# Designing a minibinder for a plant pentatricopeptide repeat protein

The target is pentatricopeptide repeat-containing protein At1g06143-like, from Mesangiospermae (flowering plants), or possibly one domain of it.

Target sequence: MSYHGLVLAHLRAAELELARQVFDNMPEKDVVSWTAMVSGYSHAKRSREALELFWKMRDVGVRPDEVTIVSVISACTNLGDLETGINVHSYIDENGFGWMVSLCNALIDMYAKCGCISRAWQVFNNMSRKSLITWNSMIVACANHGYVEDACGLFSLYVEFRGCTR

Starting binder, 80 residues: MEKIKAIVSIFETLVLAYEEGEPDNPEFLKIQIENFQEYYNKFSPEEQKEIKKELKKVMKEYAPDNKEFFEEFLKILKER

This is the structural model for those sequences.
């Protein structure tokens, strides 16, 4: 069985320590193996380990993909770690990922859950293109923070926006 | 505006997004379900009954193509 196959087999069995041992012993690690480990840790709510592995991925010069970055944002969200979330956001902007609506949607959710709804609003307002999930992410952020009037106002604007663009 | 209207709006937006083919990443789907469940759980049992009634109206009105996803989602909310 290949190193990649062993990592995936252990992750599917929720054997993170064994998956990590196989991963650490791989002579060459590619984006697929890094993504699998970061996502595996993030899904298991081992958020600090996911973040540490992400920084190592960067340090060795492996460019993360969308799946990896979403998993990292989710890890920040789970920890409520605003400072790390800001650093990941800066990485996204500095490395040409800032156009991706999916990552912006994840950032809105992260900022809201980390207690910084003002930064969630900044992401939302600065997006040149918004998807329906973008609108929903901001609506739910407002609703969960008790800003019910803002949530309903956003829904009204989304209905107007949908009518204009469709 | 009432908070029940807000949570119904969240669900309605999800239905519309799926009708338009957004988004296809399983992580985003999981996040949306978790966010809805978190907010829903803050409501009283009486409020939850009203929310379920309104969600059923949304499902009926829009008849979303991804019925399996929404049926699993609504099972959490259904009384047996």
């Amino acid at each position: 069985m290949s190193y990649h196959g062993l990592v995936l087999a252990h992750l599917r069995a929720a054997e993170l320590e064994l998956a990590r041992q196989v991963f650490d012993n791989m002579p060459e690690k590619d984006v697929v193996s890094w993504t699998a480990m970061v996502s595996g840790y993030s899904h298991a709510k081992r958020s600090r380990e996911a973040l540490e592995l992400f920084w190592k991925m960067r340090d060795v010069g492996v460019r993360p993909d969308e799946v990896t970055i979403v998993s990292v944002i989710s890890a920040c969200t789970n920890l409520g770690d605003l400072e790390t979330g800001i650093n990941v956001h800066s990485y996204i902007d500095e490395n040409g990922f800032g156009w991706m609506v999916s990552l912006c949607n994840a950032l809105i959710d992260m900022y809201a859950k980390c207690g910084c709804i003002s930064r969630a609003w900044q992401v939302f307002n600065n997006m040149s293109r918004k998807s329906l999930i973008t609108w929903n992410s901001m609506i739910v952020a407002c609703a969960n923070h008790g800003y019910v009037e803002d949530a309903c106002g956003l829904f009204s604007l989304y209905v107007e926006f949908r009518g204009c663009t469709r | 505006m009432e908070k029940i209207k807000a949570i119904v709006s969240i669900f309605e937006t999800l239905v519309l997004a799926y009708e338009e083919g957004e988004p296809d990443n399983p992580e985003f789907l999981k996040i949306q379900i978790e966010n809805f469940q978190e907010y829903y759980n803050k409501f009283s049992p009486e409020e939850q009954k009203e929310i379920k009634k309104e969600l059923k109206k949304v499902m009926k009105e829009y008849a979303p193509d991804n019925k399996e996803f929404f049926e699993e989602f609504l099972k959490i909310l259904k009384e047996r």

The site is mostly helical. Binder helix 1 lies along target residues from L132 to R162, while helix 2 runs from target V70 past D109 and K113 to N144. All structures and binding effects here are computed, not measured.

## 1. A6S

Binder A6, in helix 1, grazes target V148, A151 and C152. By the model's reckoning, the A6S variant binds about as well as the starting design, which stays. Serine brushes only C152, suggesting that little depends on alanine's light contacts.

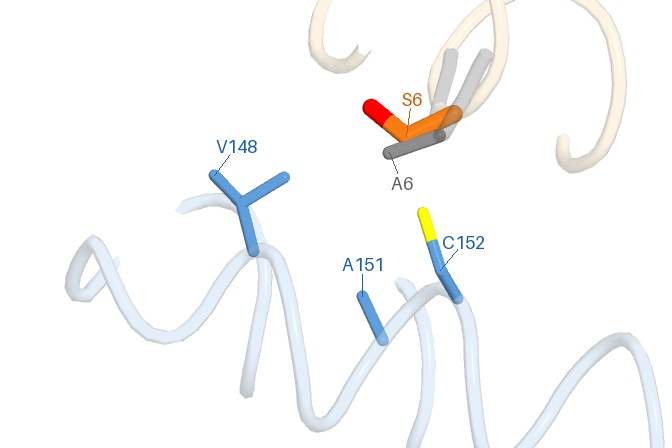
A6S beside target V148, A151 and C152, with the old side chain gray, the new one orange and target residues blue. Throughout, dashed lines are the polar contacts of just the one model drawn; a bond that most other predictions lack is treated as absent in the text.

## 2. S9K

S9, in helix 1, rests against target F155. The predicted effect of S9K on binding is neutral, so it is not kept. Lysine also leans on F155, probably through its hydrocarbon stem.

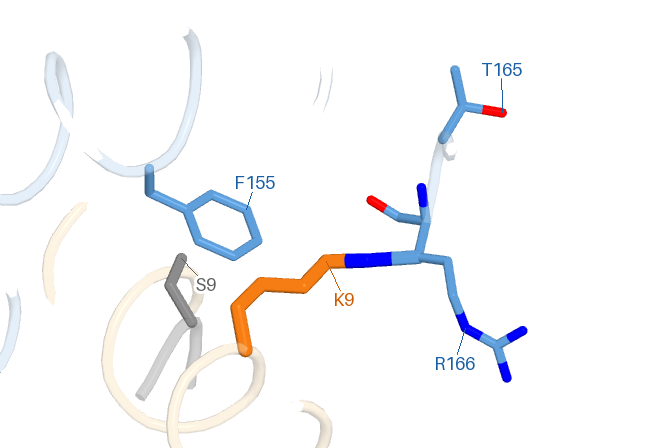
S9K with target F155, T165 and R166.

## 3. E22R + Y39F

Loop residue E22 sits against target S131 and L132 and hydrogen bonds to the L132 and I133 backbone. Y39, in helix 2, contacts target A143 and N144. Introducing both substitutions lowers predicted affinity, and they are dropped. The model cannot place this binder reliably. Arginine cannot accept hydrogen bonds as glutamate does, and phenylalanine lacks tyrosine's hydroxyl, so either could be responsible.

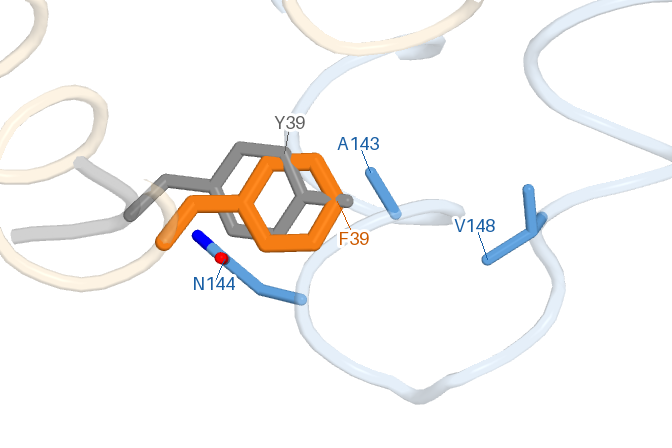
Y39F with target A143, N144 and V148.

## 4. A6Y + E27Q

A6 lightly touches target V148, A151 and C152, while E27, in helix 2, has no lasting target contact. The variant's modelled grip is about the same as before, so the starting design remains. Y6 reaches C152 and F155, and Q27 meets V70. Binder L16 and E20 lose contacts, which may offset these gains.

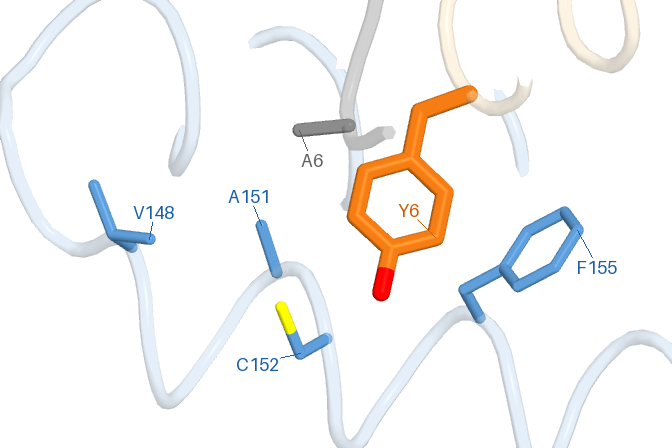
A6Y with target V148, A151, C152 and F155.

## 5. E38I

E38, in helix 2, skims target K113 and N144. By the model's reckoning, the E38I variant is a stronger binder, and it becomes the best design so far. The contacts don't explain why: I38 only brushes N144, and binder K42 loses a hydrogen bond to that residue.

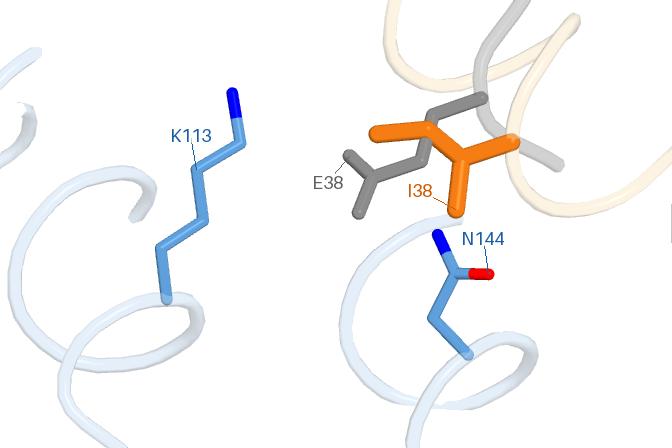
E38I with target K113 and N144.

## 6. I10L

I10, in helix 1, nestles against target I139 and V140. The computed verdict on I10L is strongly unfavorable, and isoleucine stays. No dependable binding arrangement emerges. Leucine is the same size but branches farther from the backbone, so this hydrophobic patch probably selects for shape.

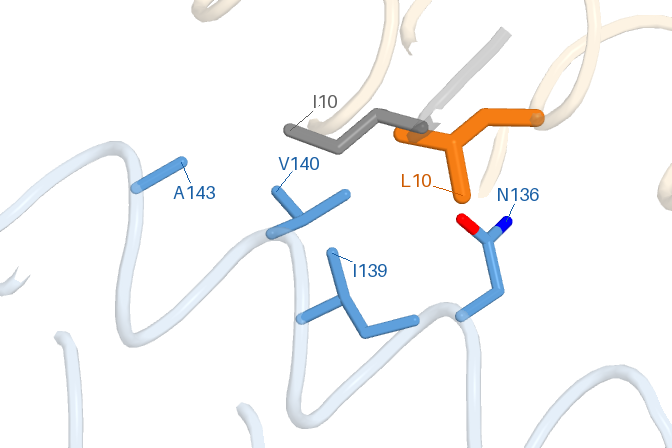
I10L with target N136, I139, V140 and A143.

## 7. K5N + I38M

K5, in helix 1, just reaches target C152, and I38 just reaches N144. Introducing K5N + I38M leaves predicted affinity about level, so neither is adopted. N5 has no consistent contact, and M38 grazes K113 and N144. Both positions look peripheral, though opposing effects could cancel.

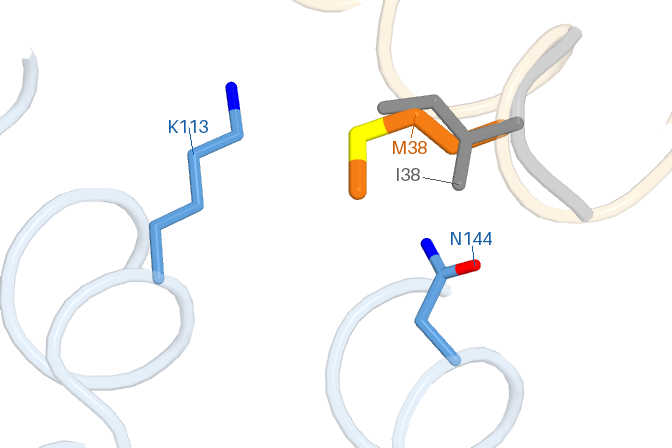
I38M with target K113 and N144.

## 8. L14Y

L14, in helix 1, lies against target N136. The L14Y variant's predicted grip is far looser than that of the best design so far, and it is discarded. Its position on the target is uncertain, perhaps because a rigid ring cannot fit beside N136.

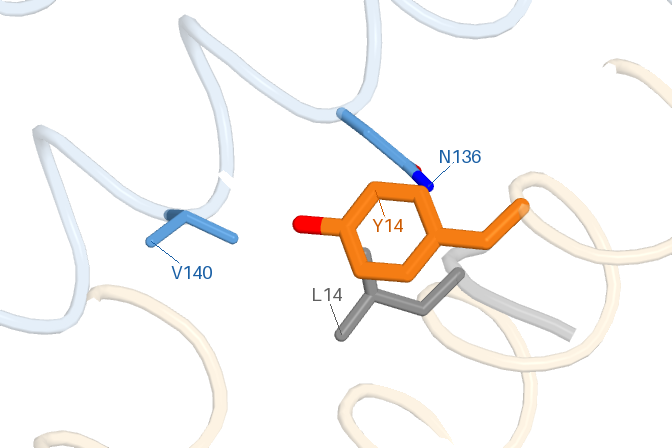
L14Y with target N136 and V140.

## 9. L14R

The same leucine over target N136 now becomes arginine. The model rates the L14R variant a weaker binder, so L14 stays. R14 only skims I133 and N136. Binder A17 and Q32 lose touch with I133, and Q32 loses a hydrogen bond to S137. Both replacements are larger and more polar than leucine, suggesting a snug, nonpolar space that flexible arginine disrupts less than tyrosine.

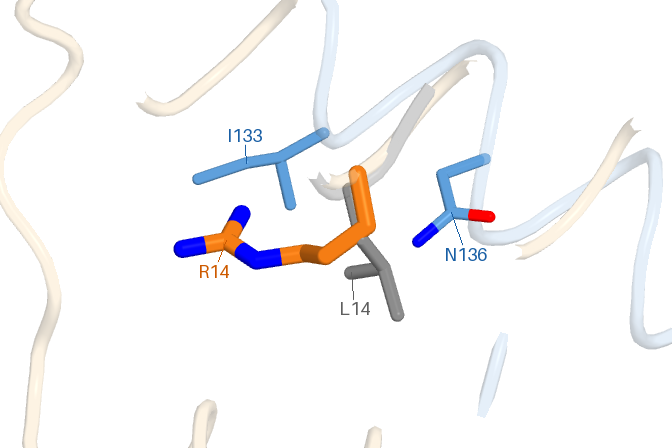
L14R with target I133 and N136.

## 10. L16Y + Y39K

L16, in helix 1, touches target R162, and Y39 covers A143 and N144. The predicted effect of this pair is very unfavorable, and neither is kept. The model finds no convincing docking. Losing the ring at 39 or adding bulk at 16 could each be the cause.

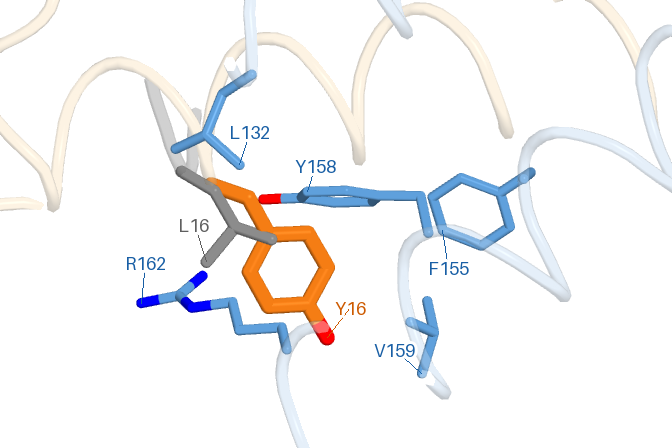
L16Y with target L132, F155, Y158, V159 and R162.

## 11. Y39F

This candidate changes only Y39, which lies on target A143 and N144. Introducing Y39F lowers predicted affinity, so tyrosine stays. The binder's placement is again unreliable. The hydroxyl appears to matter, although no hydrogen bond from it is seen. This substitution alone could account for candidate 3.

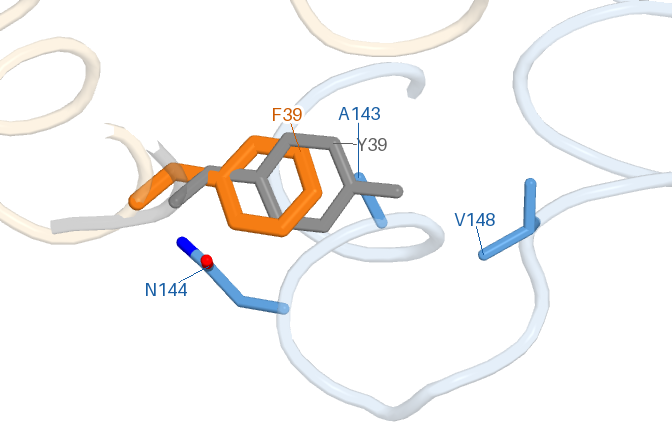
Y39F with target A143, N144 and V148.

## 12. T13I

T13, in helix 1, contacts target L132 and N136. The T13I variant's modelled grip is far tighter, making it the best design so far, with E38I retained. I13 keeps those contacts and adds F155 and Y158. Isoleucine preserves threonine's branching but replaces its hydroxyl with hydrocarbon, which likely fills this largely hydrophobic pocket better. Target N136 also exchanges its hydrogen bond with binder Q32 for one with the I10 backbone.

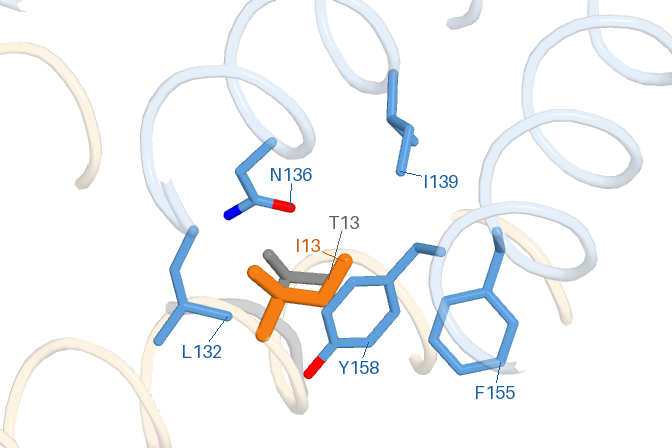
T13I with target L132, N136, I139, F155 and Y158.

## 13. E22Q + K42E

E22 now hydrogen bonds to target S131 as well as the L132 and I133 backbone. K42, in helix 2, bonds to the backbone of target N144. By the model's reckoning, this variant is a much weaker binder, and it is set aside. No trustworthy complex results. Glutamine is a weaker acceptor than glutamate, and glutamate cannot donate to a backbone carbonyl as lysine can, so either substitution may hurt.

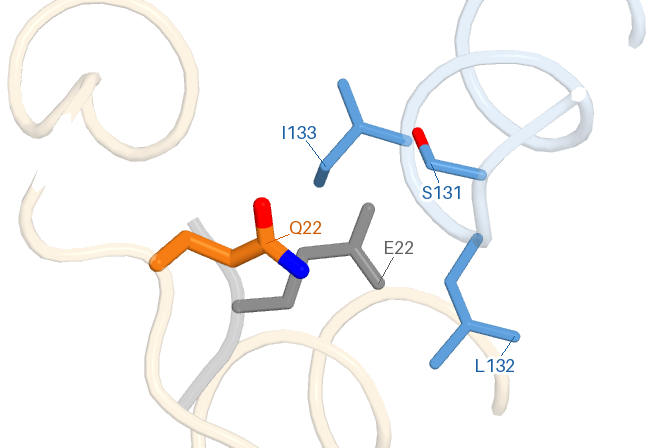
E22Q with target S131, L132 and I133.

## 14. A6G + I13R

A6 brushes target V148, A151 and C152, while I13 sits among L132, N136, F155 and Y158. The computed call on A6G + I13R is strongly unfavorable, so both are dropped. The model cannot settle on a binding mode. Burying a charge in the pocket is a plausible cause, but glycine may also destabilize helix 1.

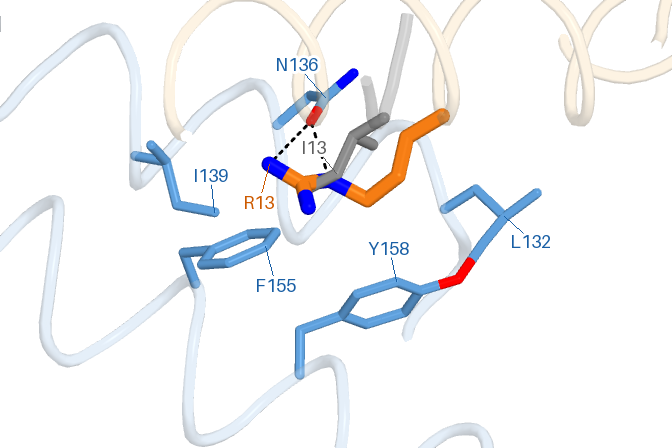
I13R with target L132, N136, I139, F155 and Y158.

## 15. A6L + F28I

A6 is still only lightly engaged with target V148, A151 and C152, and F28, in helix 2, rests on V70 and S102. Introducing A6L + F28I raises predicted affinity, and both join the best design so far. L6 presses against A151 and C152, while I28 keeps V70. Binder N25 gains a hydrogen bond to target E66 and E27 reaches V70, though E22 loses its bonds to the target backbone. Leucine may fit better than the earlier replacements at 6, or the smaller I28 may let the loop and helix 2 resettle. Their contributions cannot be separated.

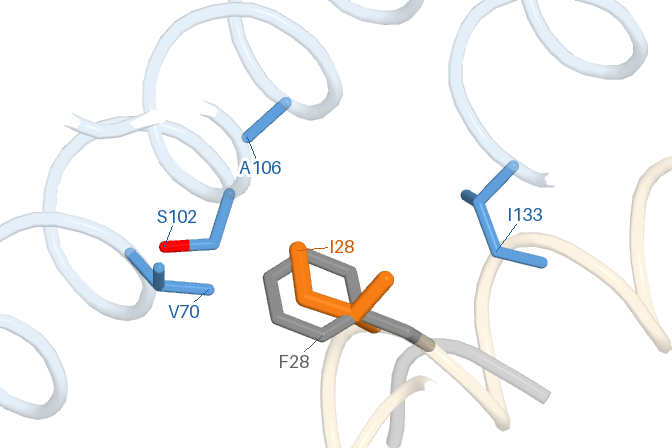
F28I with target V70, S102, A106 and I133.

## 16. A17G

A17, in helix 1, lies against target L132 and I133. The A17G variant's predicted grip is essentially unchanged, so alanine stays. Glycine merely grazes L132, suggesting that the methyl group contributes little.

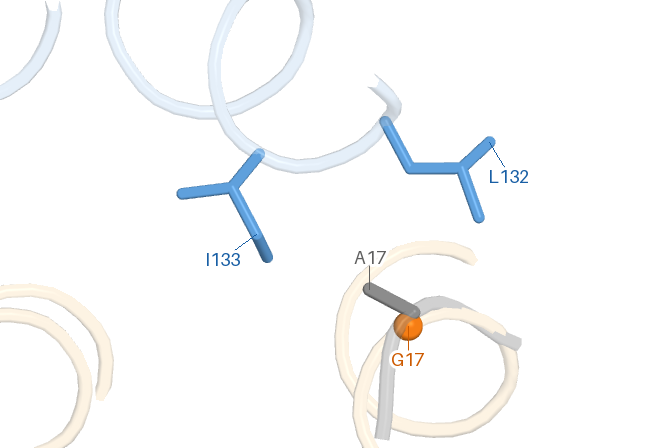
A17G with target L132 and I133.

## What this target wants from a binder

The overall best design carries A6L + T13I + F28I + E38I and is predicted to bind far better than the start, with a confidently modelled interface.

Final sequence: MEKIKLIVSIFEILVLAYEEGEPDNPEILKIQIENFQIYYNKFSPEEQKEIKKELKKVMKEYAPDNKEFFEEFLKILKER

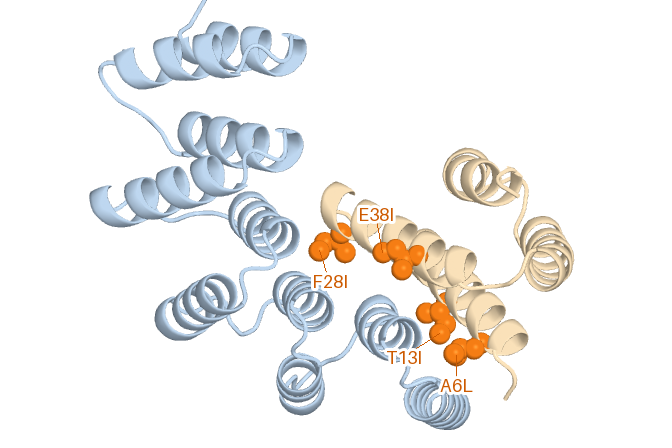
The final complex, with the target pale blue, the binder pale orange and side chains that differ from the start as orange spheres.

The predictions favor a closely fitted hydrophobic face on binder helix 1: isoleucine at 10 against target I139 and V140, isoleucine at 13 among L132, N136, F155 and Y158, and leucine at 14 beside N136. On helix 2, they favor tyrosine at 39 over target A143 and N144, and isoleucine over glutamate at 38. Leucine at 6 and isoleucine at 28 are supported as a pair, while positions 9 and 17 look more forgiving.

Polar contacts surround this core in the model. Binder E22 bonds to target S131, Q32 to S137, N35 to D109 and K113, and K42 to the N144 backbone, while E20 forms a salt bridge with R162. None of these binder residues is tested alone, so preserving them is a precaution.

The predictions argue against leucine at 10, tyrosine or arginine at 14, and phenylalanine at 39. Arginine at 13, tyrosine at 16, lysine at 39, and replacements for E22 or K42 are also suspect, though they appear only in paired substitutions.